Target: DUF2188 domain-containing protein from Luteibacter anthropi, whose sequence may be one domain of it: MSPIFIFYPEINGRSWRVLVSGGKKTEFAKEGQAVAFAMSSAETLKRRGRAVKVFKESLAGHWVQLPIPVSSTQLPLGG
Starting binder, a nanobody numbered sequentially along its chain: EVQLVESGGGLVQAGGSLRLSCVASGITISDNLLAWYRQPPGNERDWVATILEDRLRYADSVKGRFTVSRDNAKNTLYLQMNSLEPEDTATYYCWDITNNIWGQGTLVTVSS

In silico complex, binder last:
């Protein structure tokens, strides 16, 4: 299973960070950019046959799992 | 089989300290998103602390009094609880959020 983590910006920071399955953290100026990168990374891992979960840190400090959209990226061929 | 086992709970007087341990087996916790939760008698589980790598976050009610830490060599998560108050009385659970696995809990009772 390949986890993807979206970090809320640090105190005094404005950068959202994404950590993909033990890799390096990638920084983004905006939440939407970080989420989009995480979801694109999740799709790439899924196409490689990996089970994937996406987690996002809240402002308060606890974490939630985000659903990975299925219908927004690809439809079955012929359908 | 993946298991989390909490220990270190007990009866302590207000102002006292306890250290809880959560020993993991079947997983390596160094890369996992881990948390402590607590369930006061007759209430729902409340978030206490979260750790991912060296990023630590705490609920406001415990900030400054509780410290979460991890010993990767021992595959163990800790919760150091200082300046305990009667309101801290609860069953404390560790949770591996990455794998969605809970421990069985350890009871902490803080007396006046």
């Amino acid at each position: 299973m390949s986890p993807i983590f979206i970090f809320y910006p640090e105190i005094n920071g404005r950068s959202w960070r994404v950590l993909v399955s033990g890799g390096k953290k990638t920084e983004f100026a905006k939440e939407g950019q970080a989420v989009a990168f995480a979801m694109s990374s999740a799709e790439t891992l899924k196409r490689r046959g990996r089970a994937v979960k996406v987690f996002k840190e809240s402002l308060a400090g606890h974490w939630v799992q985000l659903p990975i959209p299925v219908s927004s990226t690809q439809l079955p061929l012929g359908g | 089989e993946v298991q989390l086992v909490e220990s270190g709970g007990g009866l302590v007087q207000a102002g006292g300290s306890l250290r809880l341990s959560c020993v993991a087996s079947g997983i390596t916790i160094s890369d996992n998103l881990l948390a402590w939760y607590r369930q006061p008698p007759g209430n729902e589980r409340d978030w206490v602390a979260t750790i991912l790598e060296d990023r630590l976050r705490y609920a406001d009610s415990v900030k400054g009094r509780f410290t979460v830490s991890r010993d990767n060599a021992k595959n163990t998560l800790y919760l150091q609880m200082n300046s305990l108050e009667p309101e801290d009385t609860a069953t404390y659970y560790c949770w591996d959020i990455t794998n969605n696995i809970w421990g069985q809990g350890t009871l902490v009772t803080v007396s006046s």

Structures and outcomes alike are computed here: they are what a structure prediction model expects, and real binding may differ.

Problem: The starting design is the first reference. Its Leu52 lies in CDR2. What happens in the mutant with Leu52 to Phe, which trades a branched aliphatic side chain for a larger aromatic one?

Solution: This mutant is about as likely to bind as the reference, by the model, so the reference stays as it is. In the reference, Leu52 packs against target residues Phe5, Phe7 and Trp63. Phe52 keeps the two phenylalanines but exchanges Trp63 for Leu19. Elsewhere, binder Thr98 loses its packing on target Met1 and its backbone hydrogen bond to target Lys53. The new side chain is still nonpolar, which probably helps it suit this greasy surface.

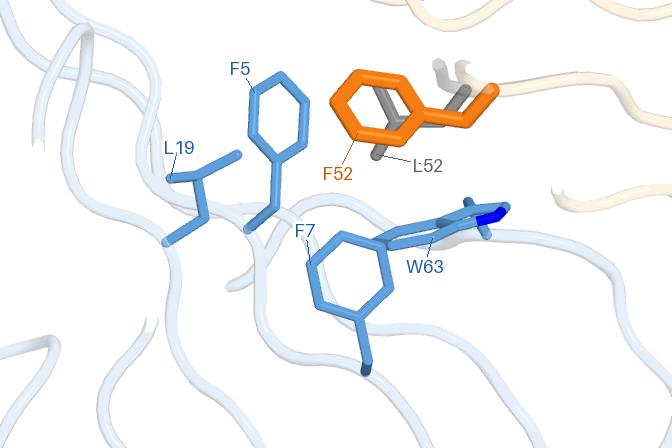
Close-up of Leu52 to Phe, with the old side chain gray, the new one orange and target residues Phe5, Phe7, Leu19 and Trp63 blue. Only one of the repeated predictions is pictured each time, with dashes for its possible hydrogen bonds; the text follows the consensus of the predictions, so the two can differ.

Problem: Asn99 sits in CDR3 of the binder. What does the mutant with Asn99 to Leu do, now that a polar amide gives way to a nonpolar side chain of similar size?

Solution: By the model, this mutant is more likely to bind than the reference, and it becomes the new reference, carrying Leu99 forward. The contacts say little about why. Both Asn99 and Leu99 only graze target Met1 and Lys53. A nonpolar side chain may simply be more at ease beside Met1, but the listed contacts do not show it.

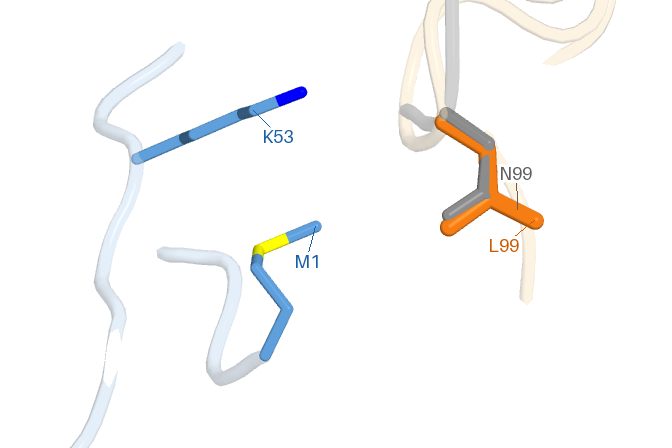
Close-up of Asn99 to Leu, with target residues Met1 and Lys53.

Problem: The reference now has Leu99. Does the CDR2 replacement Leu52 to Phe behave differently in this new setting?

Solution: The mutant is again about as likely to bind as its reference, by the model, and the replacement is not kept. The exchange at the interface is the same as before: Leu52 packs on target Phe5, Phe7 and Trp63, whereas Phe52 packs on Phe5, Phe7 and Leu19. This time no contact is lost elsewhere. One nonpolar neighbor replaces another, which is a plausible reason for the even result.

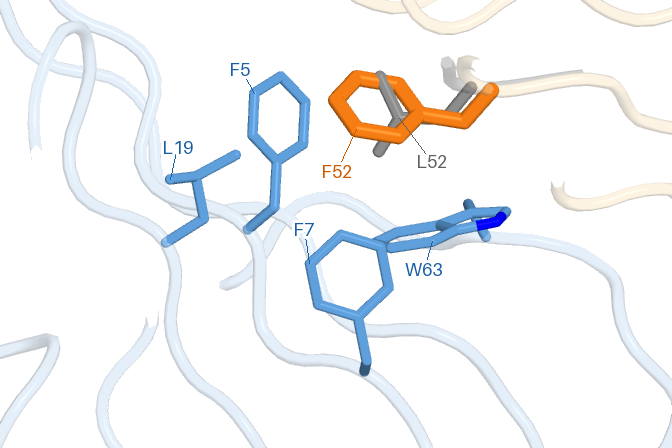
Close-up of Leu52 to Phe in the Leu99 background, with target residues Phe5, Phe7, Leu19 and Trp63.

Problem: Thr98 is in CDR3, next to Leu99. What follows in the mutant with Thr98 to Ala, where the side chain shrinks to a single methyl group?

Solution: The model rates this mutant less likely to bind, and Thr98 remains in the reference. Thr98 packs on target Pro3, while its backbone hydrogen-bonds to target Lys53. Ala98 keeps that backbone bond but gives up Pro3, touching Phe55 instead. Binder Leu33, in turn, loses its own packing on Phe55. Alanine is probably too small to fill the space here.

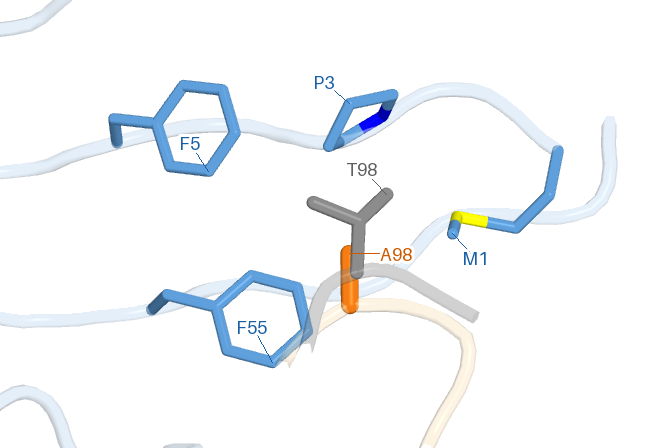
Close-up of Thr98 to Ala, with target residues Met1, Pro3, Phe5 and Phe55.

Problem: Ile97 comes just before Thr98 in CDR3. How does the mutant with Ile97 to Ser fare, when a bulky nonpolar side chain becomes a small polar one?

Solution: Much less likely to bind, by the model; the reference keeps Ile97. In the reference, Ile97 packs on target Phe55. For the serine mutant the model does not settle on a placement it trusts, so no new contacts can be read. A likely reason is that serine is too small and too polar to replace isoleucine against an aromatic ring.

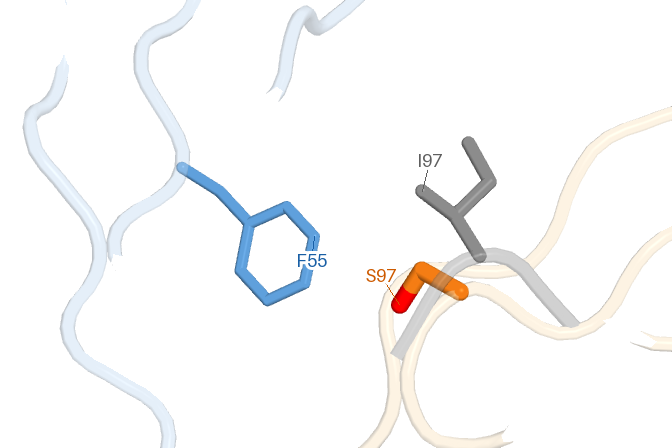
Close-up of Ile97 to Ser, the mutant laid onto the reference's pose, with target residue Phe55.

Problem: Back at position 98 in CDR3, what does the mutant with Thr98 to Asn do, given a side chain that is larger than threonine and more polar?

Solution: This mutant is less likely to bind than the reference, by the model, so threonine stays. The backbone hydrogen bond from position 98 to target Lys53 survives. The side chain's packing moves from target Pro3 to Met1. Asparagine's polar amide probably suits these nonpolar neighbors poorly, so extra size alone does not appear to help.

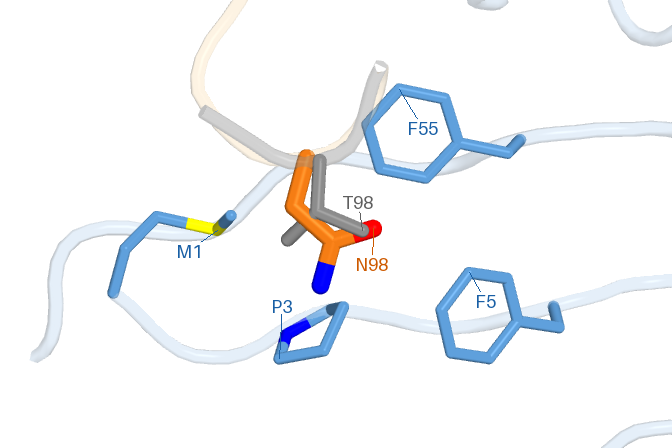
Close-up of Thr98 to Asn, with target residues Met1, Pro3, Phe5 and Phe55.

Problem: Leu33 belongs to CDR1. What becomes of the mutant with Leu33 to Asn, which puts an amide where there was a hydrocarbon side chain?

Solution: By the model, binding becomes much less likely, and the reference holds on to Leu33. There, the leucine packs on three aromatic target residues, Phe5, Phe55 and Trp63. With asparagine the predicted placement is too uncertain to give contacts. The likeliest explanation is polarity: an amide is a poor substitute for leucine among aromatic rings.

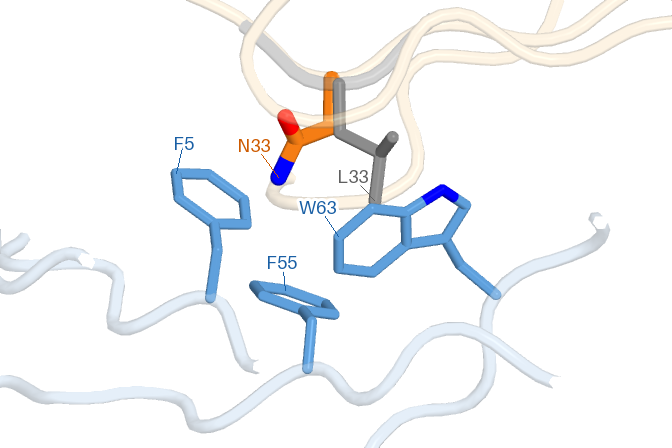
Close-up of Leu33 to Asn, the mutant laid onto the reference's pose, with target residues Phe5, Phe55 and Trp63.

Problem: What if CDR2 position 52 takes an unbranched nonpolar side chain, in the mutant with Leu52 to Met?

Solution: The mutant is neither more nor less likely to bind to any clear degree, by the model, and Leu52 is retained. Met52 packs on the same target residues as Leu52: Phe5, Phe7 and Trp63. Both side chains are nonpolar and similar in size, which fits the unchanged outcome.

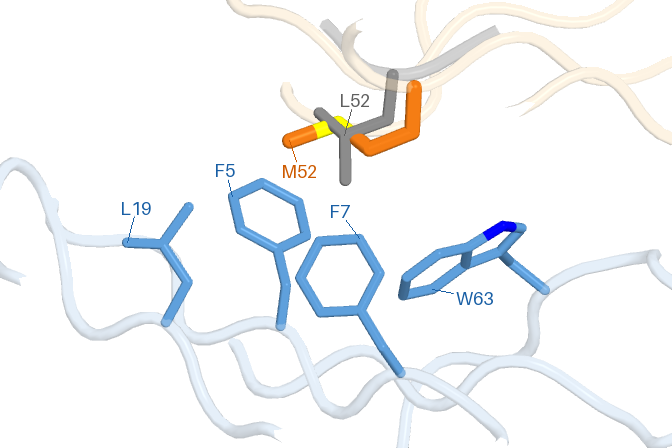
Close-up of Leu52 to Met, with target residues Phe5, Phe7, Leu19 and Trp63.

Problem: Asn100 follows Leu99 in CDR3. What does the mutant with Asn100 to Met do, as a polar side chain is exchanged for a longer, nonpolar one?

Solution: This mutant is much less likely to bind, by the model, and Asn100 stays. Asn100 has only a glancing contact with target Lys53; Met100 grazes Lys53 and Gln65. Binder Arg57 gains a side-chain hydrogen bond to the backbone of target Leu59, while Thr98 loses its backbone bond to Lys53. That loss cannot be the whole story, because the first mutant shows it too without a predicted penalty. The contacts leave the size of the drop unexplained.

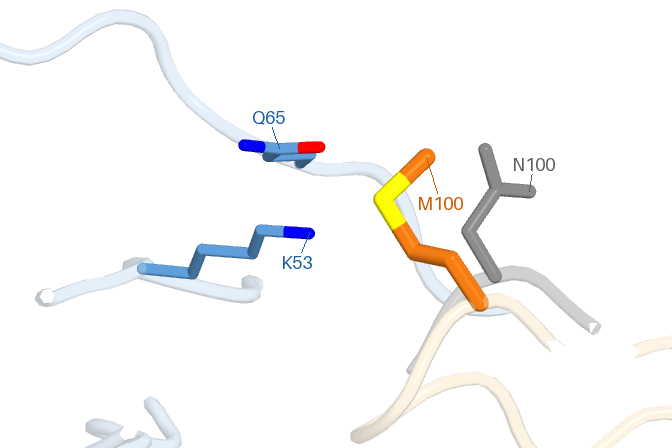
Close-up of Asn100 to Met, with target residues Lys53 and Gln65.

Problem: Leu33 in CDR1 can also be given a positive charge. How does the mutant with Leu33 to Lys turn out?

Solution: Its binding is much less likely than the reference's, by the model, and the leucine is kept. Leu33's packing on target Phe5, Phe55 and Trp63 has no readable successor, since the model again gives no placement worth trusting. A charged side chain is costly to bury among nonpolar groups, which probably counts against lysine here, much as polarity may count against asparagine.

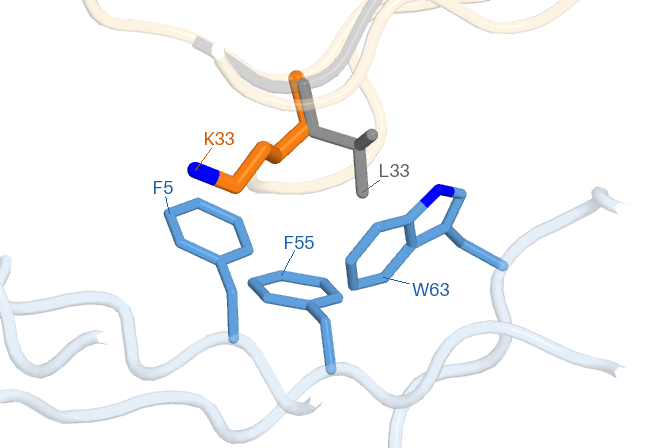
Close-up of Leu33 to Lys, the mutant laid onto the reference's pose, with target residues Phe5, Phe55 and Trp63.

Problem: Arg55 is a long, positively charged residue in CDR2. What happens in the mutant with Arg55 to Ser, which is short and uncharged?

Solution: The model makes this mutant much less likely to bind, so the reference keeps Arg55. Arg55 forms salt bridges with target Glu10 and Glu57, hydrogen-bonds through its side chain to the backbone of Tyr8, and packs on Phe7 and Glu57. It also lies near Arg17, a like charge. Ser55 retains only the packing on Phe7. Without a charge, serine cannot pair with the two glutamates, and this probably accounts for much of the drop.

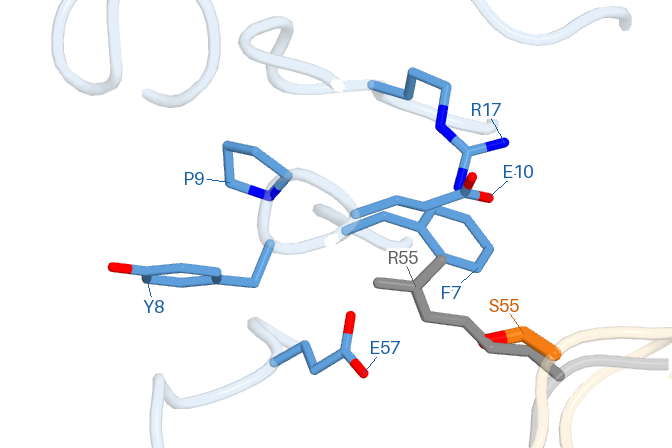
Close-up of Arg55 to Ser, with target residues Phe7, Tyr8, Pro9, Glu10, Arg17 and Glu57.

Problem: Is a positive charge enough at position 55? The mutant with Arg55 to Lys keeps the charge but changes the group that carries it.

Solution: Here too, binding is much less likely by the model, and arginine stays in the reference. Yet Lys55 keeps most of the contacts: salt bridges with target Glu10 and Glu57, the side-chain hydrogen bond to the backbone of Tyr8, and packing on Phe7. The packing on Glu57 goes, as does the closeness to Arg17, while binder Arg57 gains a hydrogen bond to the backbone of Leu59. The contacts do not explain so large a drop; they suggest only that charge by itself is not sufficient.

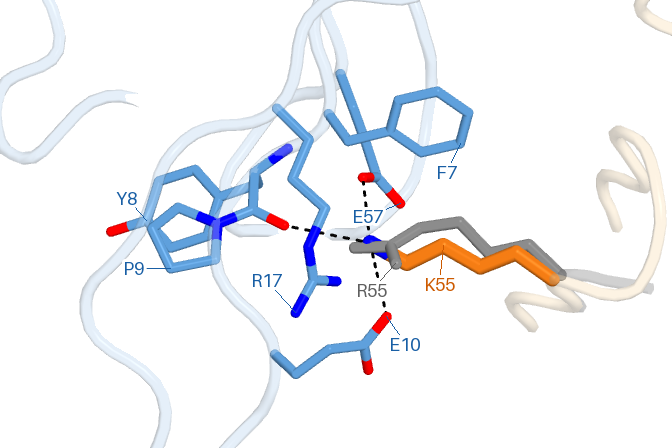
Close-up of Arg55 to Lys, with target residues Phe7, Tyr8, Pro9, Glu10, Arg17 and Glu57.

Problem: Leu99 in CDR3 is itself a replacement carried by the reference. What does a slightly smaller nonpolar side chain do there, in the mutant with Leu99 to Val?

Solution: The mutant is roughly as likely to bind as the reference, by the model, and Leu99 remains. Leu99 lightly touches target Met1 and Lys53, whereas Val99 reaches only Lys53. Such a slight contact may matter little, and the nonpolar character is unchanged.

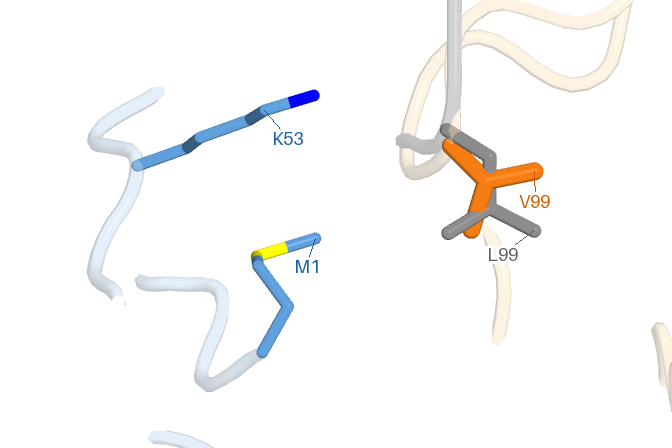
Close-up of Leu99 to Val, with target residues Met1 and Lys53.

Problem: Tyr58 lies toward the end of CDR2. What does the mutant with Tyr58 to Phe reveal, since it removes only a hydroxyl group?

Solution: Little changes: this mutant is about as likely to bind as the reference, by the model, and Tyr58 is kept. Both the tyrosine and the phenylalanine merely skim target Ala60. The hydroxyl group makes no listed contact with the target, so its removal would be expected to cost little.

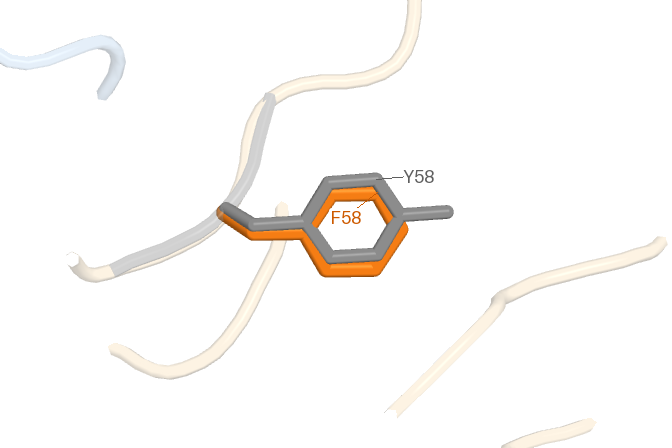
Close-up of Tyr58 to Phe, with no target residue close enough to be drawn.

Problem: Position 99 in CDR3 can also hold an aromatic ring. What is the effect in the mutant with Leu99 to Phe?

Solution: No clear shift in either direction: the mutant is as likely to bind as the reference, by the model, and Leu99 stays. Phe99 packs properly on target Met1, where Leu99 only brushes Met1 and Lys53. The firmer contact brings no predicted gain. Leucine, valine and phenylalanine are all nonpolar, which may be what matters most at this position.

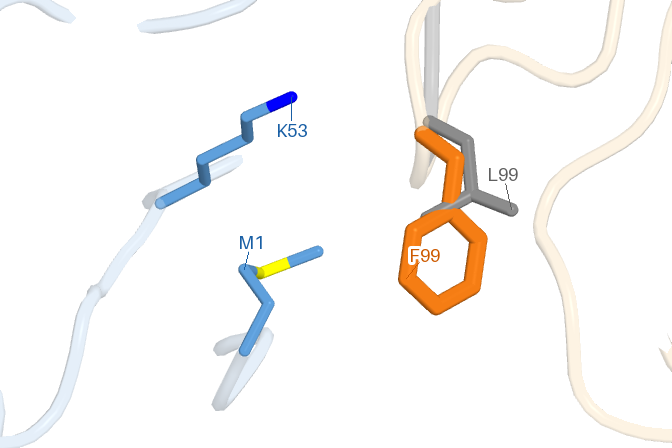
Close-up of Leu99 to Phe, with target residues Met1 and Lys53.

Problem: Thr98 in CDR3 has a small side chain with a hydroxyl group. What does the mutant with Thr98 to Ile do, being bulkier and fully nonpolar?

Solution: This mutant is more likely to bind, by the model, and becomes the reference, now carrying both Leu99 and Ile98. Thr98 packs on target Pro3 alone; Ile98 packs on Pro3, Phe5 and Phe55, and the backbone hydrogen bond to Lys53 remains. Elsewhere, binder Glu53 loses its salt bridge with target Lys25, and Arg55 no longer sits close to Arg17. Isoleucine's greater nonpolar bulk probably suits the aromatic neighbors, in line with the poorer predictions for small alanine and polar asparagine.

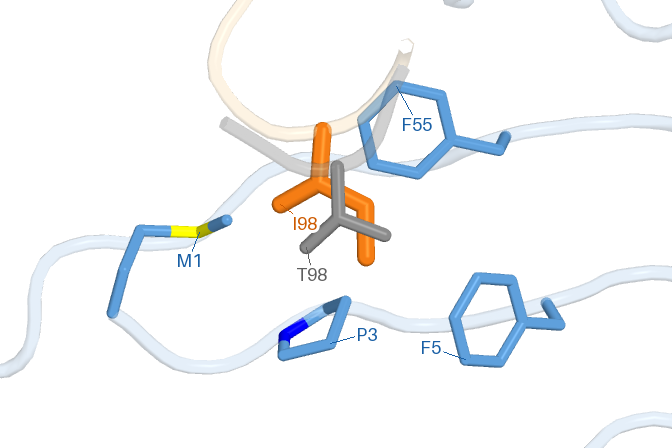
Close-up of Thr98 to Ile, with target residues Met1, Pro3, Phe5 and Phe55.

Problem: Ile29 is in CDR1. Does the mutant with Ile29 to Leu, a swap between two nonpolar side chains of equal size, alter anything?

Solution: It is about as likely to bind as the reference, by the model, and Ile29 stays. Neither side chain has a steady contact with the target. With no contact to gain or lose and no change in polarity, an even result is unsurprising.

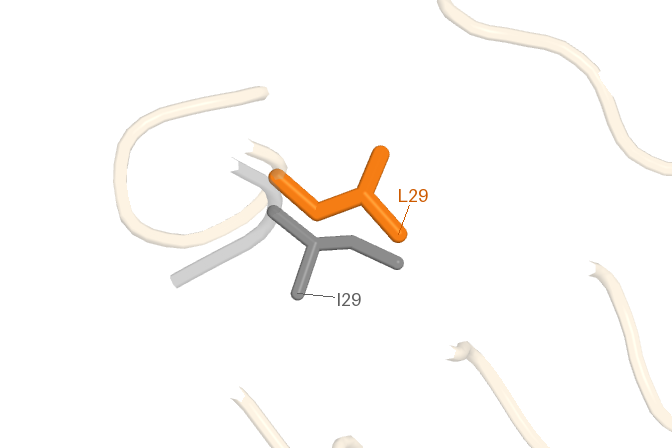
Close-up of Ile29 to Leu, with no target residue close enough to be drawn.

The overall best is therefore the reference with Asn99 to Leu and Thr98 to Ile. By the model it is much more likely to bind than the starting design, though its interface is predicted with only moderate confidence.
Best design: EVQLVESGGGLVQAGGSLRLSCVASGITISDNLLAWYRQPPGNERDWVATILEDRLRYADSVKGRFTVSRDNAKNTLYLQMNSLEPEDTATYYCWDIILNIWGQGTLVTVSS

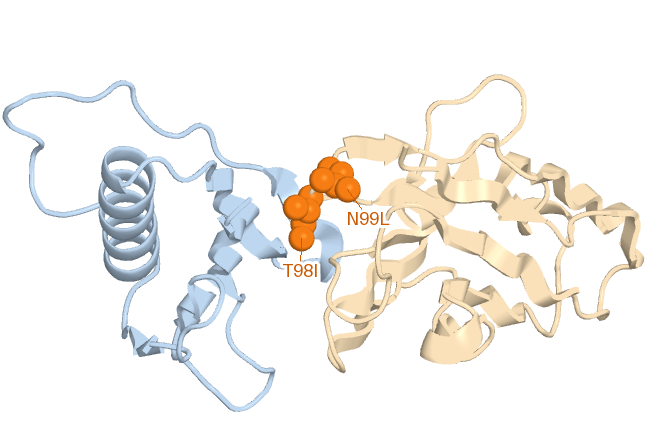
The whole final complex, with the target pale blue, the binder pale orange and the side chains that differ from the start shown as orange spheres.

What does this target want from a binder? The predictions favor nonpolar side chains facing its greasy patch of Phe5, Phe7, Phe55 and Trp63. Position 33 favors leucine over asparagine or lysine, and position 97 favors isoleucine over serine. Position 52 accepts leucine, phenylalanine or methionine about equally. Position 98 favors bulk and nonpolar character together, as in isoleucine; alanine and asparagine each fare worse than threonine.

Beside that patch, Glu10 and Glu57 call for positive charge. Position 55 favors arginine specifically, as neither serine nor lysine replaces it well. Arg57 also pairs with these glutamates in the best design, while Trp47 packs on Ala60, Gly61 and His62, and Thr50 on Trp63; none of these three is tested by replacement.

At position 99, a nonpolar side chain is favored over asparagine, with little to choose among leucine, valine and phenylalanine. Asn100 is best left alone rather than changed to methionine, although the reason is unclear. Positions 29 and 58 tolerate the conservative changes tried. Above all, the predictions advise against polar or charged side chains at position 33, and against losing nonpolar bulk at position 97.